Student: How does a binder grip a largely helical surface where greasy side chains lie right beside charged ones? The target is Holliday junction resolvase RuvC, from a viral metagenome.

Target sequence: MLIIGVDPGPEYSAWLRWSYPEEEILDMEICKSEDLVLRIIQYPFDVLSVEHFACMGQMVSRSVFDTCYWIGELRSWAKAWSTKWFPIFRKDIKMYFCEDNRVKDKNIRRALIDRFGEPGTKKAKGKLYGVKKDLWSALAIAVYTADMLNS

Starting minibinder: NKKIKKLKKEIKEIEKKLDASSDIEEKAELARAILKRLLQILEEMEASPDVSDEEIADAKAFMLKKGYDLANKVFN

Predicted complex (target, then binder):
Amino acid sequence: MLIIGVDPGPEYSAWLRWSYPEEEILDMEICKSEDLVLRIIQYPFDVLSVEHFACMGQMVSRSVFDTCYWIGELRSWAKAWSTKWFPIFRKDIKMYFCEDNRVKDKNIRRALIDRFGEPGTKKAKGKLYGVKKDLWSALAIAVYTADMLNS
Amino acid sequence: NKKIKKLKKEIKEIEKKLDASSDIEEKAELARAILKRLLQILEEMEASPDVSDEEIADAKAFMLKKGYDLANKVFN
Repeated sequence: MLIIGVDPGPEYSAWLRWSYPEEEILDMEICKSEDLVLRIIQYPFDVLSVEHFACMGQMVSRSVFDTCYWIGELRSWAKAWSTKWFPIFRKDIKMYFCEDNRVKDKNIRRALIDRFGEPGTKKAKGKLYGVKKDLWSALAIAVYTADMLNS
Repeated sequence: NKKIKKLKKEIKEIEKKLDASSDIEEKAELARAILKRLLQILEEMEASPDVSDEEIADAKAFMLKKGYDLANKVFN
């Protein structure tokens, strides 16, 4: 099973292609959100999982609108290609990895490292070598999705 | 550009194979091979000083539209 997890942003998005049951990162990138579809369509994948906003009564910013536009483009593509689509909420990621919806990104990153090992170095690469910045969120989304579909 | 001409020729040959196929899995693989070559053309265009930003934007729009057209060929 090949899963692309996406952490979308208004200008830049992080995506990661995850292999299950091998539990390996096949591809990952931080790219311009406008290019996201073009960057992922060259790879085979069965599932597209994308983080969605939970509106909590806050005023919606321009950056939220821009991000929703890119999510909409990904959804349209998934529909055209009969790709499985899963909306993922940050709260569910936090509850899954940390059993607490108040945790920070660093706590989720720690949970992933505890499970898969330290990223390592150029000389001694771990499974998570090269994961940085928002790619940690894309990884969490992909791993969560794989675990939910195969539990 | 010689690389772009070669890539366009390869795309035409892959399209022939796609149009002749009746296997959804084979069609999907051939469609990805076309899209991969379109991305390579786009990367060559982005690396060229002679290609304008408008031409690059037009190529991106073409690639997206082609992707939807290919999805239709694969599934319908």

Tutor: It has to cover the target's Leu38, Ile41, Trp77 and Trp81 while accommodating nearby Glu34, Asp35 and Arg39. This binder uses its second and third helices. All structures and outcomes here are predicted rather than measured. Each variant is built on, and compared with, the best design so far, called the template.

Student: Should the Arg32Asn variant bind worse than the template?

Tutor: Yes, it is predicted to be far worse. Arg32, on helix 2, lies against the target's Gln42, Tyr43 and Pro44, where a helix runs into a loop. Asparagine only grazes this area, probably for lack of reach.

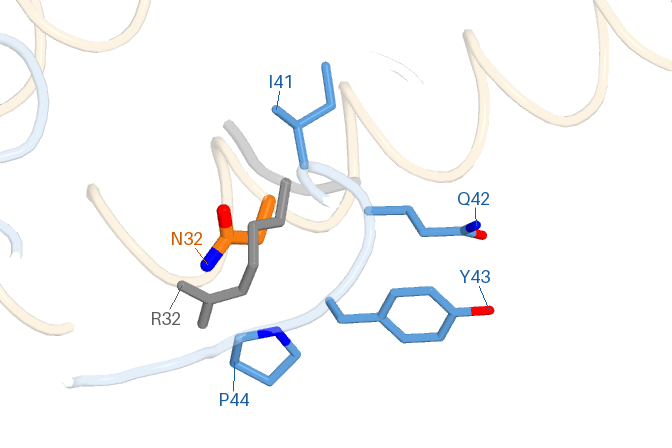
Arg32Asn, with the old side chain gray, the new one orange, and target residues Ile41, Gln42, Tyr43 and Pro44 blue. In every panel, a dashed line is a polar contact in that particular model; the description keeps to bonds found in a majority of the models.

Student: Is Leu64Tyr likely to strengthen binding?

Tutor: No, it is predicted to be neutral. Leu64, on helix 3, touches target Val37 and Leu38. Tyrosine keeps both and hydrogen-bonds to target Glu73 and the Glu34 backbone, but binder Lys36 leaves target Gln42. The gains and losses may cancel.

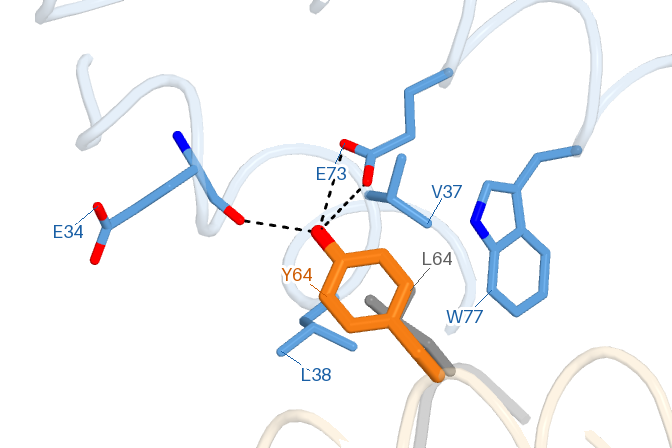
Leu64Tyr beside target Glu34, Val37, Leu38 and Glu73.

Student: If we introduce Ala71Ser + Asn72Gly, should we expect improvement?

Tutor: No, expect a decline. Ala71, on helix 3, rests on target Ala80 and Trp81. The variant docks differently, its serine hydrogen-bonding to target Gln42 and the Leu38 backbone. Position 72 makes no lasting contact either way, though glycine could loosen the helix.

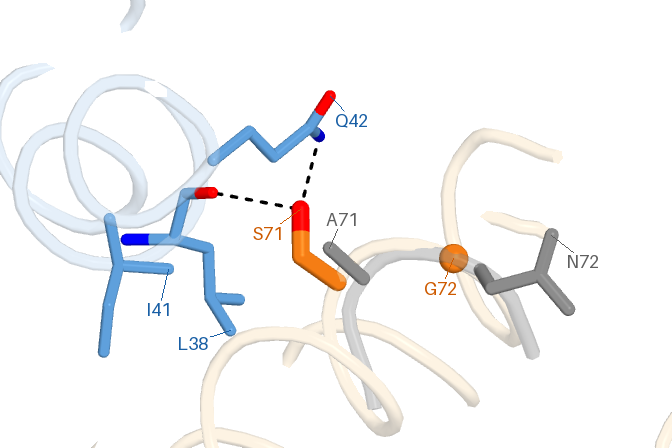
Ala71Ser + Asn72Gly near target Leu38, Ile41 and Gln42, with the old binder laid onto the new pose.

Student: Should Ala31Leu + Tyr68Asn bind worse than the template?

Tutor: Yes, far worse in the prediction. Binder Ala31 touches target Trp81, while Tyr68 hydrogen-bonds to target Ser76 and covers Trp77 and Ala80. The variant cannot be placed reliably. Crowding at 31 or losing the ring at 68 could be responsible.

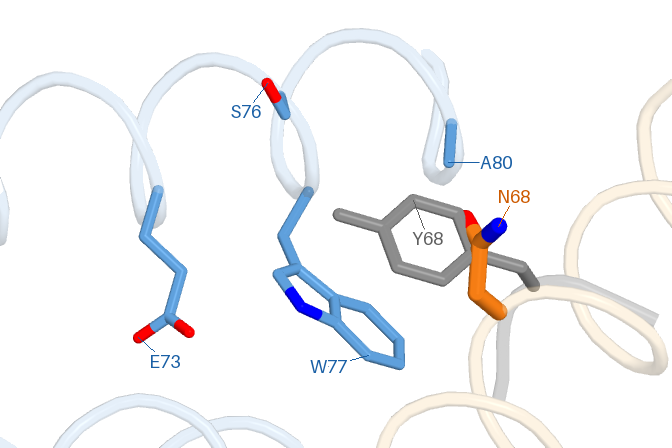
Tyr68Asn beside target Ser76, Trp77 and Ala80.

Student: Is Leu35Phe likely to strengthen binding?

Tutor: Yes, a gain is predicted, and this becomes the template. Leu35, on helix 2, contacts target Ile41 and Trp81. Phenylalanine also reaches Gln42 and Trp77, and its broad ring plausibly suits the tryptophans. Binder Leu39 picks up target Leu38, while binder Met63 loses Ile41.

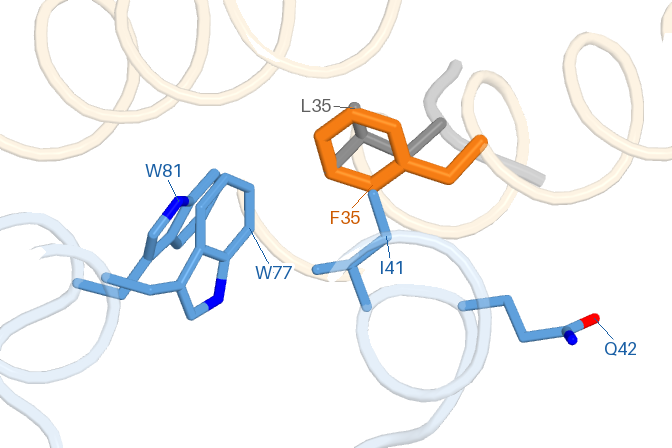
Leu35Phe among target Ile41, Gln42, Trp77 and Trp81.

Student: If we introduce Leu64Gly, should the binder improve?

Tutor: No, expect a steep decline. In this template Leu64 covers target Val37 and Trp77, whereas glycine hardly meets Leu38 and Trp77. It probably leaves a gap over nonpolar surface and may destabilize helix 3.

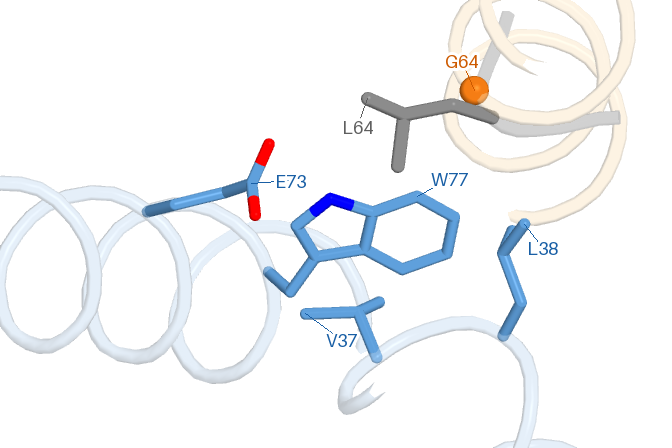
Leu64Gly near target Val37, Leu38 and Trp77.

Student: Should Lys60Tyr bind worse than the template?

Tutor: Yes, computed binding is far worse. Lys60, on helix 3, forms salt bridges with target Glu34 and Asp35 and leans on Leu38. With tyrosine, no dependable complex emerges, suggesting that this acidic pair needs a positive partner.

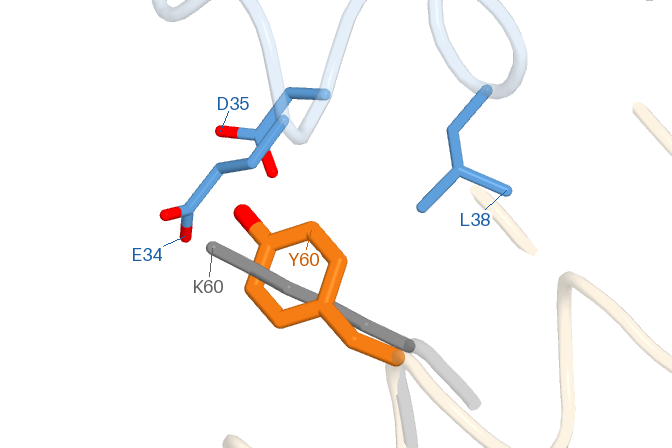
Lys60Tyr laid onto the earlier pose, beside target Glu34, Asp35 and Leu38.

Student: Is Tyr68Phe + Ala71Arg likely to strengthen binding?

Tutor: No, it is predicted to weaken it greatly. Phenylalanine lacks the hydroxyl that bonds to target Ser76. Arginine gives up alanine's contact with target Ala80 and hydrogen-bonds to the backbone of Ile41 and Tyr43. Packing shifts elsewhere, and binder Glu46 approaches the similarly charged target Asp35. Neither substitution can be blamed alone.

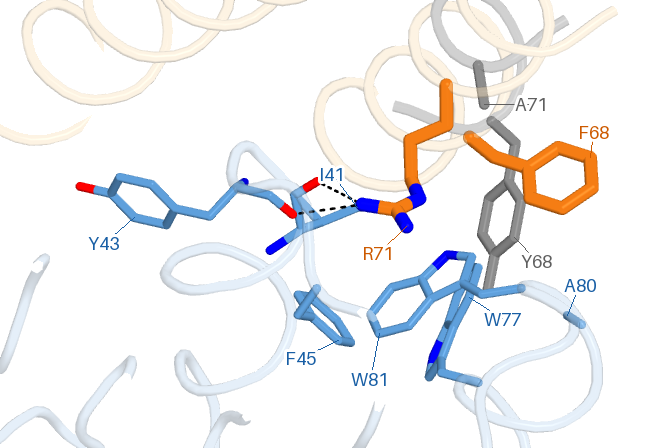
Tyr68Phe + Ala71Arg near target Ile41, Tyr43, Trp77, Ala80 and Trp81, with the old binder laid onto the new pose.

Student: With Leu39Gln, should we expect improvement?

Tutor: No, expect a decline. Leu39, on helix 2, sits against target Leu38 and Gln42. Glutamine merely brushes them and Arg39, and its polar amide is presumably a poorer partner for the target's leucine.

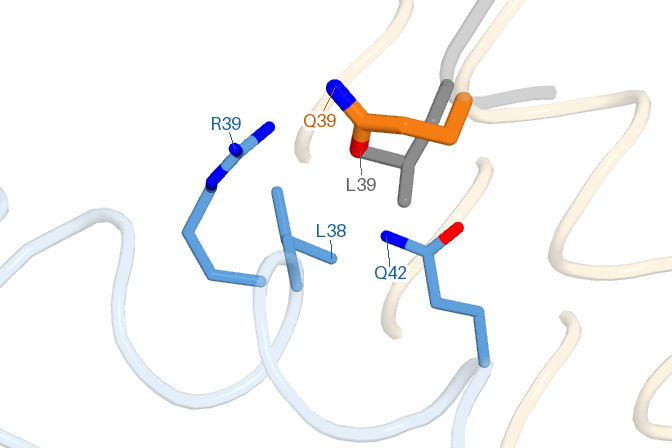
Leu39Gln beside target Leu38, Arg39 and Gln42.

Student: Should Arg32Tyr bind worse than the template?

Tutor: Yes, it is modelled as far worse. Arginine's contacts with target Gln42, Tyr43 and Pro44 give way to an uncertain placement of the whole binder. A bulky ring apparently cannot replace that flexible, charged chain.

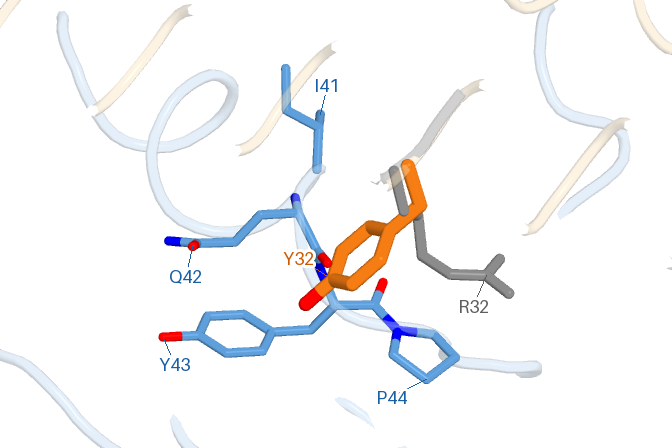
Arg32Tyr laid onto the earlier pose, near target Gln42, Tyr43 and Pro44.

Student: Is Arg32Asn likely to strengthen binding now that the binder has Phe35?

Tutor: No, a large loss is predicted again, this time without a credible docking. Phe35 does not seem to make up for removing arginine from the target's Gln42 to Pro44 stretch.

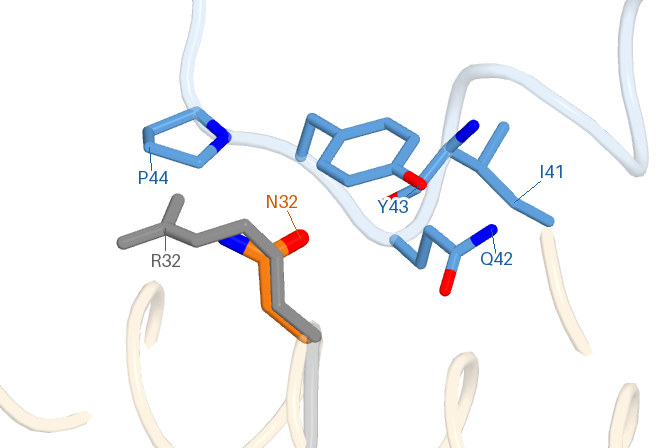
Arg32Asn laid onto the earlier pose, near target Gln42, Tyr43 and Pro44.

Student: If we introduce Leu39Trp, should the binder improve?

Tutor: Yes, improvement is expected, and Trp39 joins Phe35 in the template. Tryptophan keeps leucine's contacts with target Leu38 and Gln42 and spreads onto Asp35 and Arg39. That coverage seems to outweigh losing the salt bridge between binder Glu43 and target Arg39.

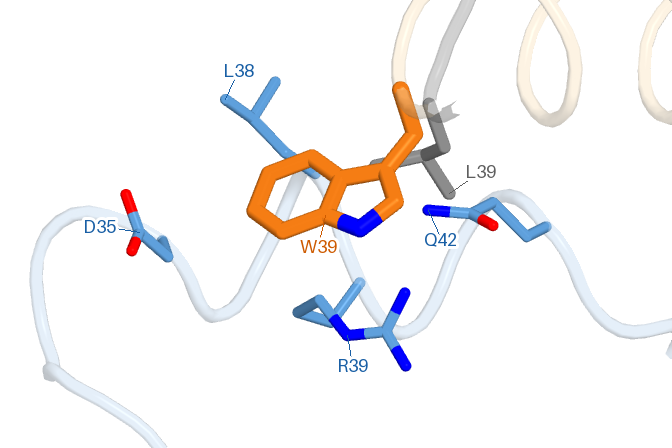
Leu39Trp beside target Asp35, Leu38, Arg39 and Gln42.

Student: Should Arg32Tyr + Trp39Phe bind worse than the template?

Tutor: Yes, the prediction is far worse. Both residues being replaced touch target Gln42 and its neighbors, and the variant finds no convincing position. Arg32Tyr alone does similar damage on the earlier template, so phenylalanine's effect is unknown.

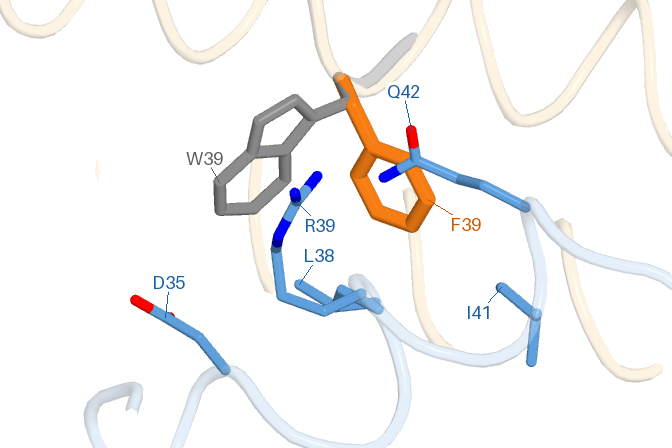
Trp39Phe laid onto the earlier pose, beside target Asp35, Leu38, Arg39 and Gln42.

Student: Is Trp39Asp likely to strengthen binding?

Tutor: No, expect much weaker binding. Aspartate forms a salt bridge with target Arg39 but surrenders the ring's packing across Asp35, Leu38, Arg39 and Gln42. A charge pair appears to be a poor exchange for that surface.

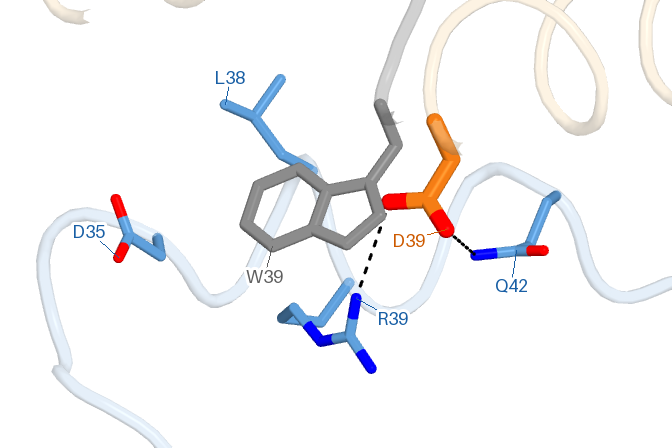
Trp39Asp beside target Asp35, Leu38, Arg39 and Gln42.

Student: With Arg32Leu, should we expect improvement?

Tutor: No, expect a large decline. With leucine replacing the arginine along target Gln42, Tyr43 and Pro44, the binding mode is unresolved. Nonpolar character seems insufficient, so length, charge or both may matter.

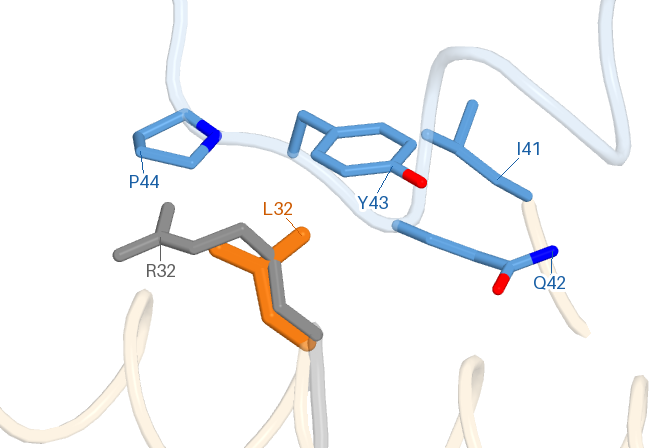
Arg32Leu laid onto the earlier pose, near target Gln42, Tyr43 and Pro44.

Student: Should Arg32Tyr + Ala71Lys bind worse than the template?

Tutor: Yes, predicted binding is far worse. The variant removes arginine from beside the target's loop and puts a long, charged chain where alanine meets target Ala80 and Trp81. No trustworthy arrangement results. Arg32Tyr could explain that alone, so lysine's share is unclear.

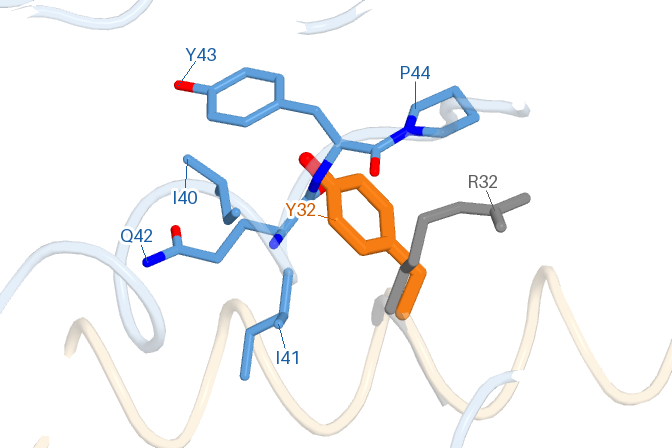
Arg32Tyr laid onto the earlier pose, near target Ile41, Gln42, Tyr43 and Pro44.

Student: Is Lys36Gln + Leu70Ile likely to strengthen binding?

Tutor: Yes, it is predicted to, and both are kept. On helix 2, Gln36 retains lysine's contact with target Gln42 and adds a hydrogen bond to its backbone. On helix 3, Ile70 touches target Trp81 as leucine does. Binder Phe35, Leu64 and Val74 lose target Gln42, Val37 and Trp81, respectively. The new bond may help, but neither substitution is tested alone.

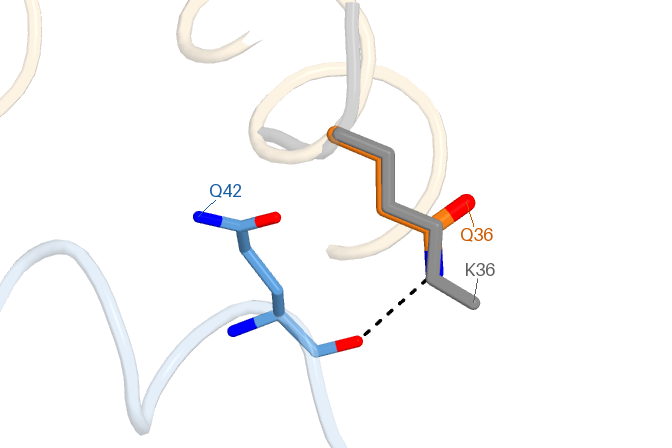
Lys36Gln beside target Gln42.

Student: Which design is best overall?

Tutor: The one carrying Leu35Phe + Lys36Gln + Leu39Trp + Leu70Ile. Its interface is confidently modelled, and it is predicted to bind far better than the start.

Final sequence: NKKIKKLKKEIKEIEKKLDASSDIEEKAELARAIFQRLWQILEEMEASPDVSDEEIADAKAFMLKKGYDIANKVFN

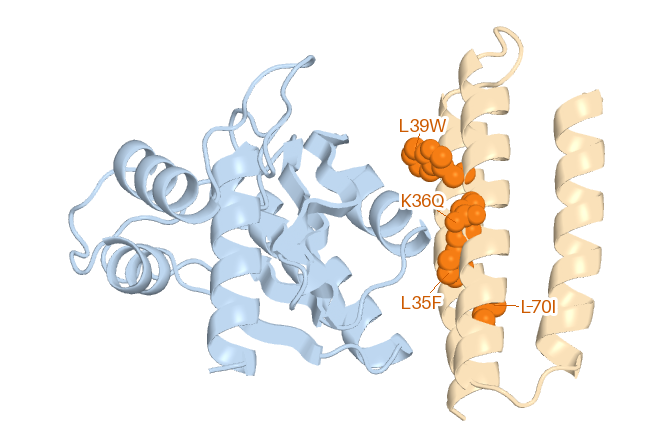
The final complex, with the target pale blue, the binder pale orange and the substituted side chains as orange spheres.

Student: What does this target want from a binder?

Tutor: The predictions favor broad aromatic side chains on helix 2: Phe35 against target Ile41, Trp77 and Trp81, and Trp39 across target Asp35, Leu38, Arg39 and Gln42. They favor keeping binder Arg32 by the target's loop, positive Lys60 at its acidic pair, and a substantial side chain, leucine or tyrosine, at 64. Binder Gln36 and Ile70 are favored as a pair. Tyr68 and Ala71 look worth keeping, though that evidence comes only from combined substitutions.

They disfavor asparagine, tyrosine or leucine at 32, tyrosine at 60, glycine at 64, and glutamine or aspartate at 39, even when the exchange buys a salt bridge.